Substitutions in a nanobody against a Chitinophagaceae sulfurtransferase

The starting design is a 120-residue nanobody that sits against a sulfurtransferase from Chitinophagaceae, using CDR2, CDR3 and part of its framework. Structures and outcomes here are computed rather than measured, and each effect comes from comparing predicted interfaces.

Target sequence: MISLIKQLFGSKTDLEMILKNGAVILDVRTKNEYDAGHIQHSRHVPLDIIRQQLNQLKKLNKPIITVCRSGSRSAIAKSLLQNAGIEAYNGGSWITFKNKYGIK

Starting nanobody: QVQLQESGGGLVQAGGSLRLSCAASGRSFRDLALAWFRQTPGKEREFVAAIILIGGTNLYADSVKGRLTISRGNAKNTVSLQMNVLKPDDTAVYYCAAFLLAYGSGQSYWGQGTQVTVSS

Structure prediction before any mutation:
């Protein structure tokens, strides 16, 4: 069952476990983008205001998975959260993430 | 609309330094996050460093902390990436990217890339 295929694509299996353990999905897109469609129950904090909400995000005491349109803003957001001492992961595109993990 | 042009890439020996520049035109920097990403053949683009101009926040990937420094350039509408103690693993095409933050569609802009090659 552990296969060469898992080694080649293994970074994505980490997010399944993190999700299962109650991670918060953080959508870092603009308000217009979020209002037009998003993952159900995701938390919306646009990239430019994450710094003002770091204390609130720390208080969640949960891993955070960042998502955006294509993965670039969410990579930046992950770095910002990790610099603040928050366990964070880049989930990439919200549509791809939603479909991959079968969430609404 | 933003156009981005990278410069400063080239061939350097391991342990050496390079300074990359990115010139942006067509729009005010005030509403942008500017970032460097890099890509090696067969791999996805990897975040390197970002500067969020509102508030002046500089961010770095773990793999480059302490070696690379992003800053605003001397010329208007430029950002720089100072790259020190370069390793062969830093060999990649480096892309400048800009992201609208304030509102709207969340559109992103990308440069053409500049090659950095680090020889042992």
């Amino acid at each position: 069952m552990i296969s060469l295929i898992k080694q080649l694509f293994g970074s994505k299996t980490d997010l399944e476990m993190i999700l299962k353990n109650g991670a918060v999905i953080l959508d870092v897109r603009t308000k217009n983008e979020y209002d037009a469609g998003h993952i159900q129950h995701s938390r919306h904090v646009p990239l430019d205001i994450i710094r003002q909400q770091l204390n609130q995000l720390k208080k969640l005491n949960k891993p955070i998975i960042t998502v955006c349109r294509s993965g670039s803003r969410s990579a930046i957001a992950k770095s910002l959260l990790q610099n603040a001492g928050i366990e964070a992961y880049n989930g990439g595109s919200w549509i791809t993430f939603k479909n991959k993990y079968g969430i609404k | 609309q933003v156009q981005l042009q990278e410069s400063g890439g080239g061939l350097v020996q391991a342990g050496g330094s390079l300074r990359l520049s990115c010139a942006a035109s067509g729009r005010s920097f005030r509403d942008l996050a500017l970032a460097w990403f890099r890509q090696t053949p067969g791999k996805e683009r990897e975040f390197v460093a970002a500067i969020i101009l509102i508030g002046g926040t500089n961010l770095y990937a773990d793999s480059v902390k302490g070696r690379l420094t992003i800053s605003r350039g001397n010329a208007k509408n430029t950002v720089s990436l100072q790259m020190n103690v370069l390793k062969p693993d830093d060999t990649a095409v480096y892309y400048c990217a800009a992201f609208l933050l304030a509102y709207g569609s969340g559109q992103s802009y990308w440069g053409q890339g500049t090659q950095v090659t680090v020889s042992s």

Numbering is sequential along each chain, with no antibody scheme. The binder's Phe37, Phe47, Ala50, Leu59, Phe99 and Trp110 cover a helical stretch of the target from Ser72 to Leu80, and binder Leu101 lies against the target's Leu47 and Asp48. Hydrogen bonds link CDR2 to target Arg51, CDR3 to target Thr30 and Arg69, and the framework to target Ser79 and Asn83. Each mutant is built on, and compared with, the best design so far, called the reference.

If Ala50→Tyr, Leu101→His and Gly104→Asn are tested together, the mutant should come out behind the reference. Binder Tyr50 still meets target Ile76, but His101 gives up the leucine's contacts with target Leu47 and Asp48. Asn104 only grazes target Thr30 and Arg73, whereas the glycine's backbone bonds to Thr30. The pose shifts, and binder Phe47 leaves target Ala75. These losses plausibly explain the decline, though no single substitution can be blamed. None is kept.

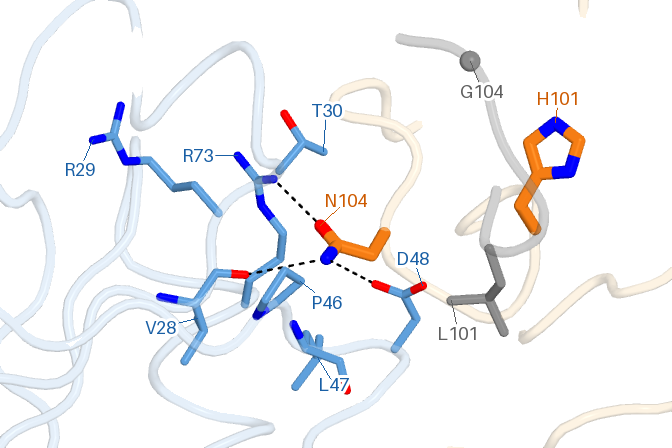
Gly104→Asn and Leu101→His near target Thr30, Leu47, Asp48 and Arg73, with old side chains gray, new ones orange and target residues blue. In every panel, a dashed line is a polar contact in that particular model; some don't hold up in repeat predictions, and the text doesn't count them.

As a result of Gly55→Leu, Tyr103→Trp and Gly104→Asp, predicted affinity decreases sharply. In the reference, the two binder glycines bond through their backbones to target Arg51 and Thr30, and Tyr103 brushes Thr30. The mutant cannot be placed with confidence, so its contacts are unknown. Added bulk or the new negative charge could be responsible, and all three are dropped.

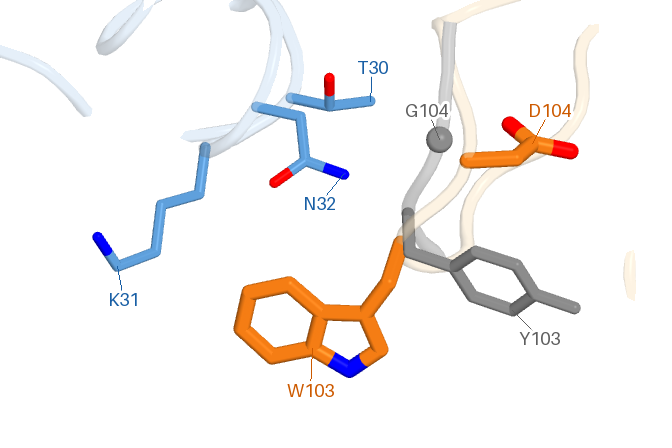
Gly104→Asp and Tyr103→Trp beside target Thr30, Lys31 and Asn32.

For binding to the target, Gly104→Asn alone is predicted to be beneficial. The glycine's backbone bond to target Thr30 gives way to a hydrogen bond from the asparagine to the backbone of target Lys31. Elsewhere, binder Ile52 gains contact with target Leu80, and binder Leu59 with target Asn83. A neutral amide can donate and accept hydrogen bonds, which seems to suit this polar patch. The result also suggests that the first mutant suffered from its other substitutions, or from the combination. This design becomes the reference.

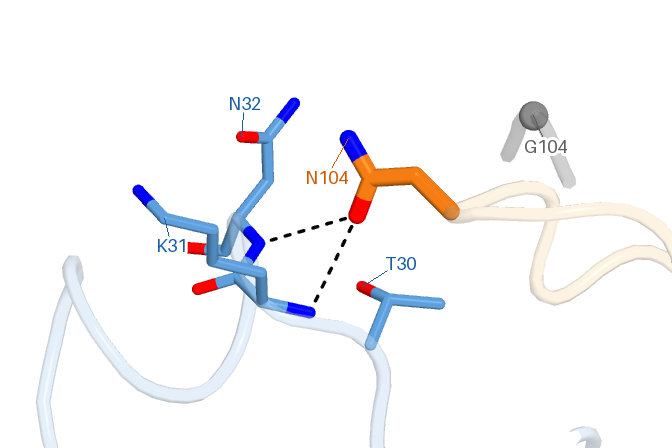
Gly104→Asn beside target Thr30, Lys31 and Asn32.

The Gly56→Trp mutant's affinity is expected to sink far below that of the reference. Neither residue at this CDR2 position holds a lasting contact with the target, so the contacts do not explain the drop. The substitution is not kept.

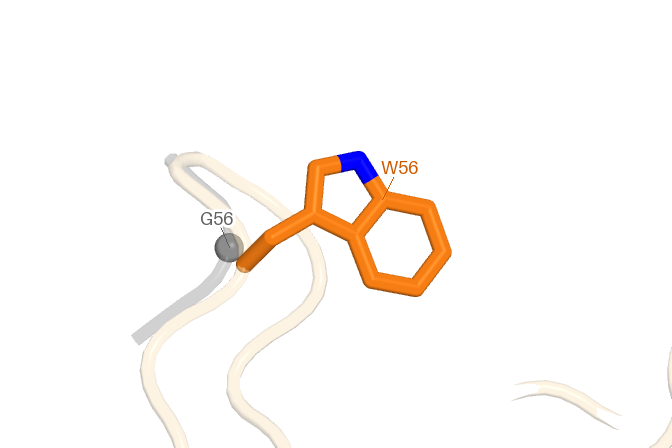
Gly56→Trp, with no target residue close enough to be drawn.

With Leu59→Ser, modelled binding is much weaker than that of the reference. The binder's leucine rests against target Ser79, Leu80 and Asn83, while the serine mutant finds no reliable pose. A short, polar side chain probably cannot replace the nonpolar cover that leucine gives target Leu80. The reference stands.

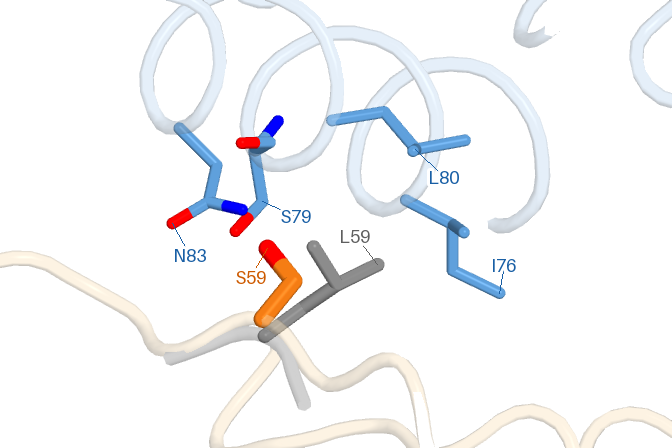
Leu59→Ser with target Ile76, Ser79, Leu80 and Asn83.

Carrying Ile54→Phe, Thr57→Ser and Asn104→Lys, the binder forms a predicted interaction far weaker than that of the reference. Binder Ile54 and Thr57 have only glancing contacts in the reference, with target Arg51 and Asn83 respectively, whereas Asn104 bonds to the backbone of target Lys31. The mutant's placement is uncertain. Trading that amide for a positive charge near a target lysine is one possible cause, but it is not tested separately. All three are discarded.

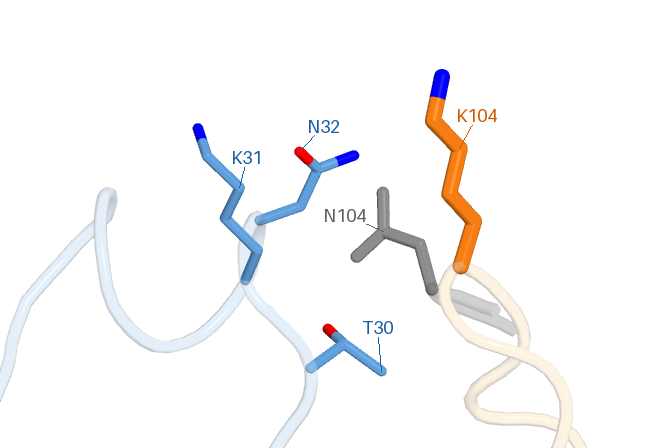
Asn104→Lys beside target Thr30, Lys31 and Asn32.

If Leu101→Ile is tested, it should come out far behind the reference. The isoleucine keeps the leucine's contacts with target Leu47 and Asp48, yet binder Asn104 loses its bond to the backbone of target Lys31. Isoleucine branches closer to the main chain, which may disturb the shape of CDR3 a few residues along. Leucine stays.

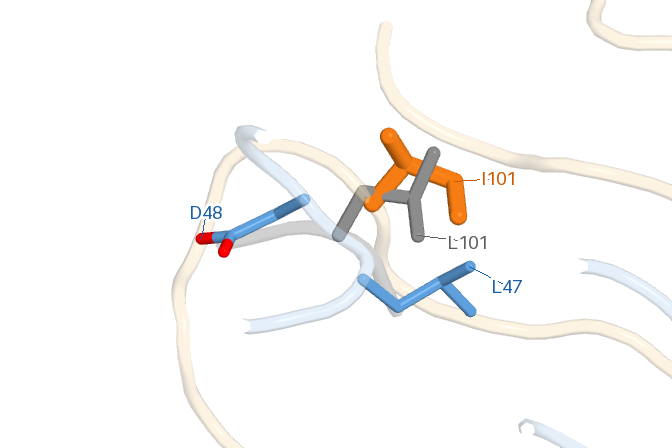
Leu101→Ile against target Leu47 and Asp48.

As a result of Gly56→Trp, Leu59→Ile and Tyr103→Thr, computed affinity increases. Binder Thr103 forms a backbone hydrogen bond to target Asn32, where the tyrosine merely skims target Asp48. Ile59 holds target Ser79 and Leu80 but releases Asn83, and Trp56 comes into light contact with target Arg51. The pose shifts: binder Ala50 settles against target Ile76, and binder Ile52 moves from target Arg51 and Leu80 to Leu47 and Asp48, while binder Tyr60 loses its backbone bond to target Ser79.

The new bond and the repacking may together account for the gain, but no substitution can be credited individually. Since Gly56→Trp does badly alone, its effect appears to depend on context. All three are carried forward with Asn104 as the new reference.

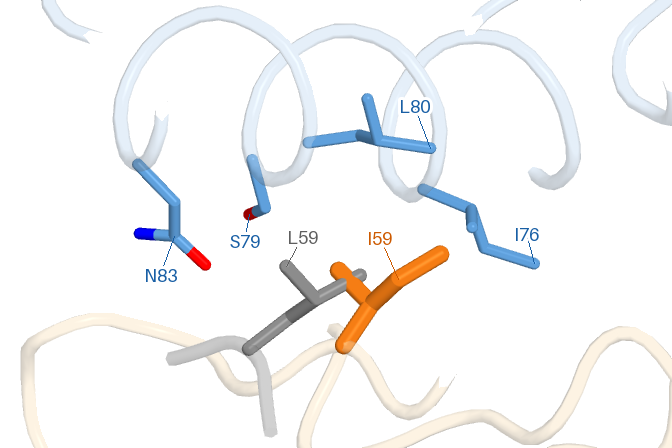
Leu59→Ile with target Ile76, Ser79, Leu80 and Asn83.

For binding to the target, Gly55→Ser is predicted to be roughly neutral. The binder's glycine now sits at the fringe of target Arg51, and the serine makes a backbone hydrogen bond to it. That bond brings no clear gain, perhaps because an exposed arginine bonds just as readily to water. The reference keeps its glycine.

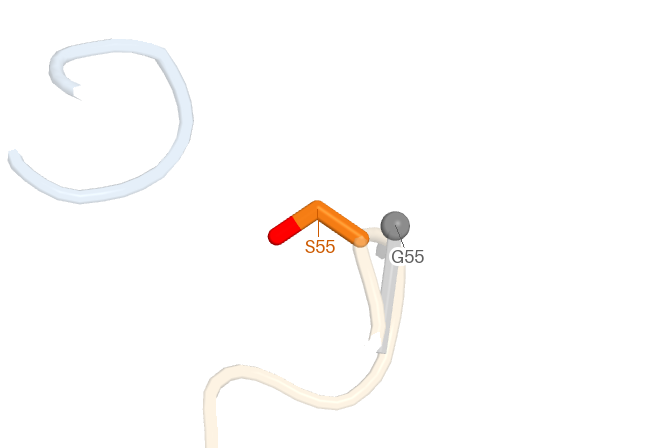
Gly55→Ser, with no target residue near enough to appear.

With Ser28→Asn, Ser105→Thr and Gly106→Pro, modelled affinity falls well below that of the reference. Binder Ser28, in CDR1, has no stable contact to lose, but Ser105 and Gly106 both bond to target Arg69 through their backbones. No dependable pose emerges for the mutant. Proline restricts the main chain and threonine adds a branch, so either could upset this stretch of CDR3. None is retained.

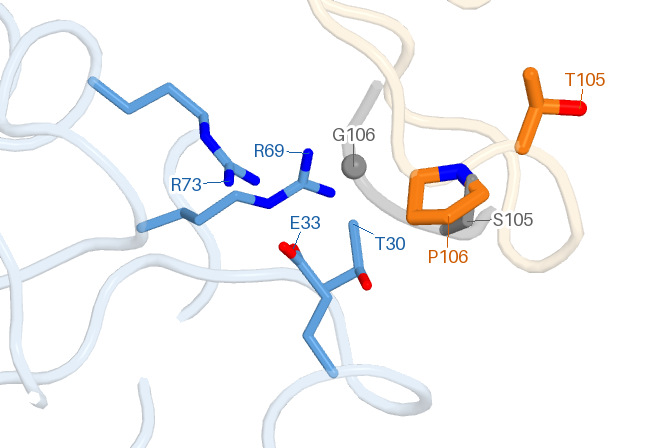
Gly106→Pro and Ser105→Thr near target Thr30, Glu33, Arg69 and Arg73.

The mutant combining Ile54→Val, Thr57→Ile and Gly106→Leu is predicted to bind much more weakly than the reference. Binder Ile54 is largely clear of the target, whereas Thr57 both touches and hydrogen-bonds to target Arg51, and Gly106 bonds to target Arg69. Isoleucine lacks the threonine's hydroxyl and leucine adds bulk, so both arginine contacts may suffer, although the mutant's pose is too uncertain to tell. The reference is unchanged.

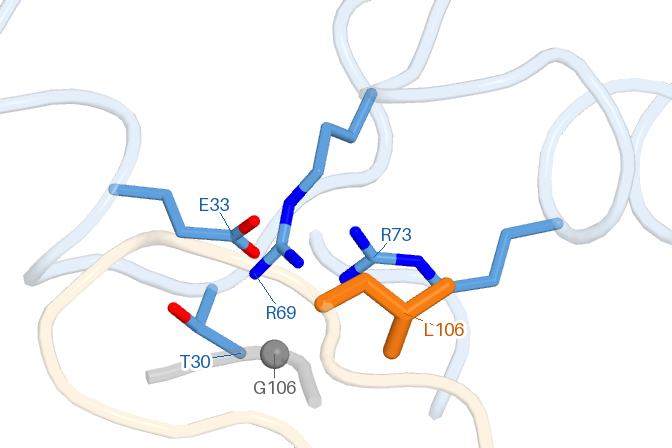
Gly106→Leu near target Thr30, Glu33, Arg69 and Arg73.

Carrying Ile54→Val, Ala102→Gln and Gly106→Ala, the binder is expected to interact far more weakly than the reference does, and it has no convincing pose. In the reference, binder Ala102 lightly meets target Thr30, Lys31 and Asp48, so a longer glutamine might crowd them. Even alanine at binder position 106 could disturb the backbone bond to target Arg69. The causes cannot be separated, and the set is dropped.

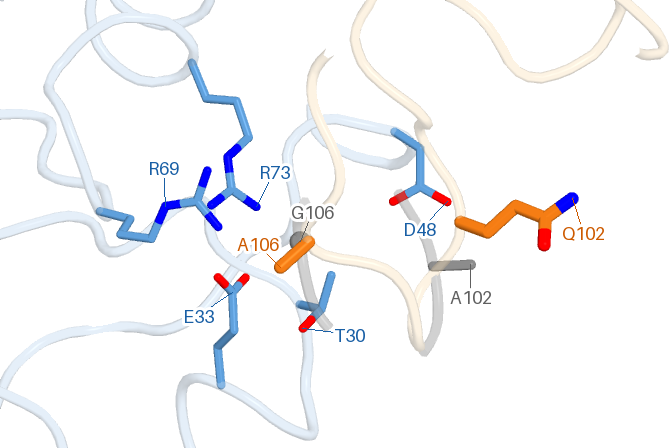
Gly106→Ala and Ala102→Gln among target Thr30, Glu33, Asp48, Arg69 and Arg73.

If Ile59→Val is tested, it should come out behind the reference. The binder's valine still meets target Ser79 and Leu80 and also reaches Ile76, so lost partners do not explain the decline. Being a carbon smaller, it may fill the space less well, which would fit the much larger predicted loss with serine here. Isoleucine stays.

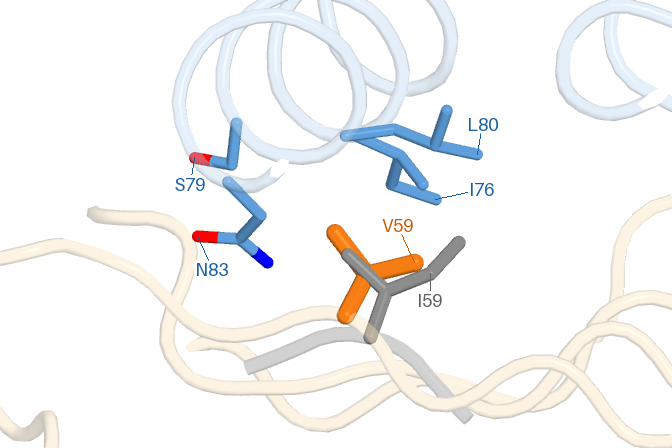
Ile59→Val with target Ile76, Ser79, Leu80 and Asn83.

As a result of Ile59→Asn, Phe99→Gly and Ser105→Tyr, predicted affinity drops steeply, leaving no trustworthy pose. The mutant puts a polar group where binder Ile59 covers target Ser79 and Leu80, and removes the ring that lies against target Ser72, Arg73 and Ile76. It also adds bulk where the binder's backbone bonds to target Arg69. Any of these could be costly, and none is kept.

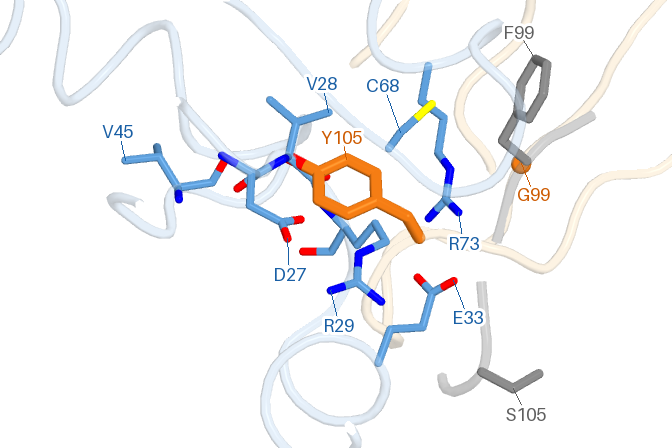
Ser105→Tyr and Phe99→Gly near target Arg29, Glu33, Cys68 and Arg73.

For binding to the target, Phe99→Tyr is computed to be strongly detrimental. The binder's phenylalanine nests against target Ser72, Arg73 and Ile76, and adding just a hydroxyl leaves the complex without a credible pose. The site probably has neither room nor a bonding partner for a polar tip on the ring. Phenylalanine remains.

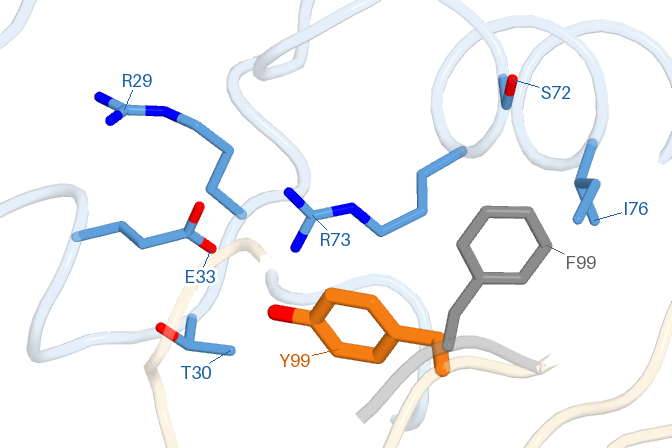
Phe99→Tyr with target Ser72, Arg73 and Ile76.

The Gly106→Ser mutant's affinity probably sinks far below that of the reference. The binder's glycine bonds through its backbone to target Arg69, while the serine version cannot be placed reliably. This isolates a position also changed to proline, leucine and alanine in mutants that fare similarly. The loop may need a backbone shape, or a closeness to the target, that only glycine allows. The glycine is kept.

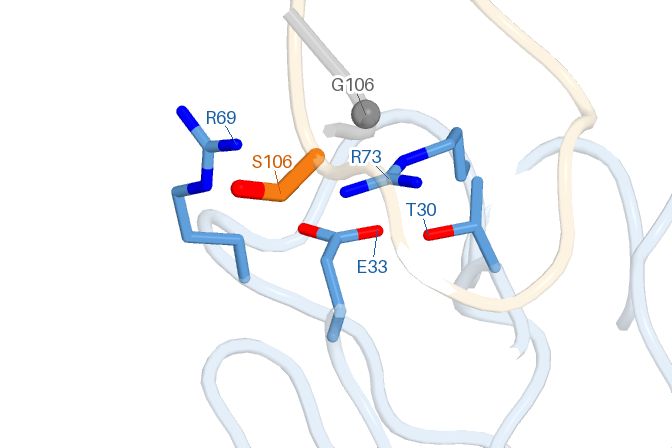
Gly106→Ser near target Thr30, Glu33, Arg69 and Arg73.

With Ala50→Asn, modelled binding is much weaker than that of the reference. The binder's alanine sets its methyl group against target Ile76, and the asparagine mutant has no well-defined pose. Burying an amide against that hydrocarbon is a likely cost. Size alone seems a poorer explanation, because the larger tyrosine keeps this contact in the first mutant, albeit in a different background. Alanine stays.

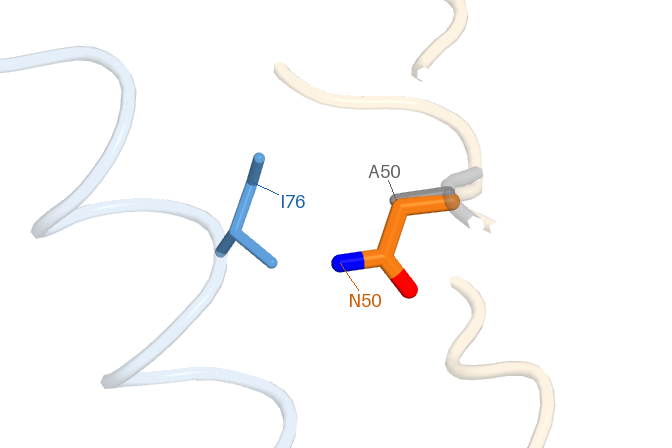
Ala50→Asn facing target Ile76.

Carrying Leu101→Ser, the binder forms a predicted interaction weaker than that of the reference. Serine, presumably too short, loses the leucine's hold on target Leu47 and Asp48. Histidine also loses these contacts, while isoleucine keeps them and still does badly against its own reference, so shape seems to matter here as well as nonpolar character. The substitution is not adopted.

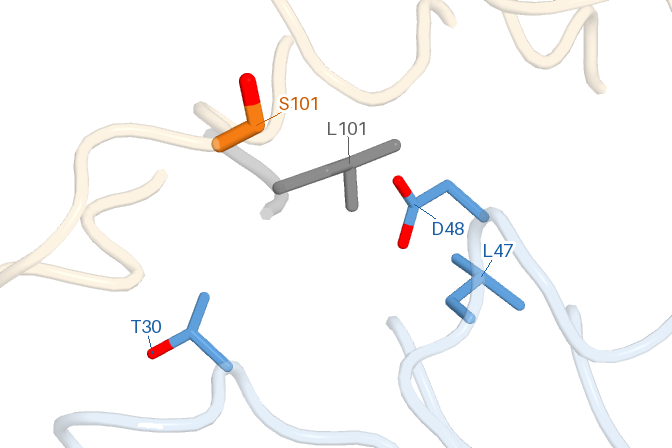
Leu101→Ser near target Thr30, Leu47 and Asp48.

If Phe99→Thr, Leu100→Val and Gly106→Asn are tested together, the mutant should come out far behind the reference. It lacks both the ring that meets target Ser72, Arg73 and Ile76 and the glycine that bonds to target Arg69. Binder Leu100 has only marginal contact with target Thr30 and Arg73 to lose. No firm pose is found, in line with other changes at binder positions 99 and 106, and the set is discarded.

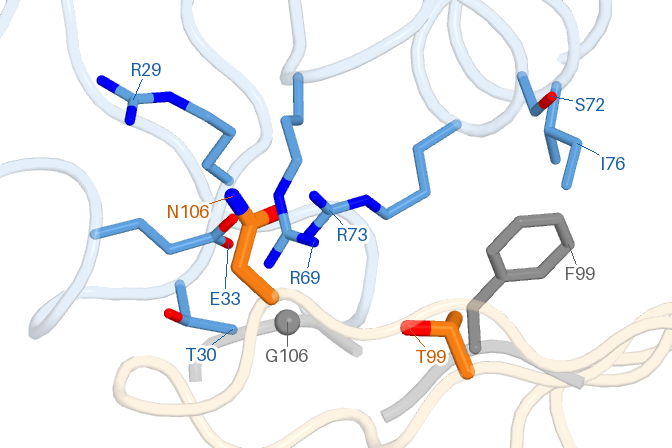
Gly106→Asn and Phe99→Thr near target Thr30, Arg69, Ser72, Arg73 and Ile76.

The best design overall carries Gly56→Trp, Leu59→Ile, Tyr103→Thr and Gly104→Asn. It is predicted to bind far better than the starting design, with moderate confidence in its interface. In this complex, binder Asn104 bonds through its own backbone to target Thr30, so the earlier bond to target Lys31 appears to depend on the pose.

Final nanobody: QVQLQESGGGLVQAGGSLRLSCAASGRSFRDLALAWFRQTPGKEREFVAAIILIGWTNIYADSVKGRLTISRGNAKNTVSLQMNVLKPDDTAVYYCAAFLLATNSGQSYWGQGTQVTVSS

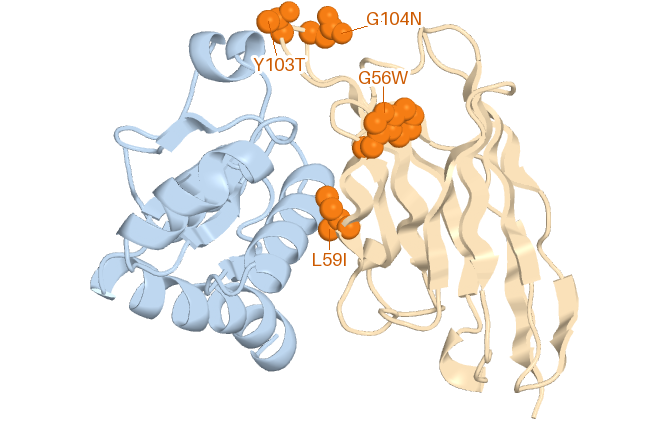
The whole final complex, with the target pale blue, the binder pale orange and side chains that differ from the start as orange spheres.

Against this target, the predictions favor close nonpolar cover of the helical stretch from Ser72 to Leu80. On the binder, that means the framework's Phe37 and Phe47, phenylalanine at 99, alanine at 50 facing target Ile76, and isoleucine or leucine at 59 against target Ser79 and Leu80. The target's Leu47 and Asp48 are covered by binder Ile52 and Leu101, with leucine preferred over the alternatives tried at 101.

For the target's polar residues, the predictions favor a CDR3 that can offer its backbone: Thr103 to target Asn32, Asn104 to target Thr30, and Ser105 and Gly106 to target Arg69. Binder Thr57 adds a hydrogen bond to target Arg51. They disfavor polar groups at binder positions 50, 59 and 99, any side chain tried at 106, and tryptophan at 56 without its accompanying substitutions. Even conservative changes such as Phe99→Tyr, Leu101→Ile and Ile59→Val are predicted to weaken binding.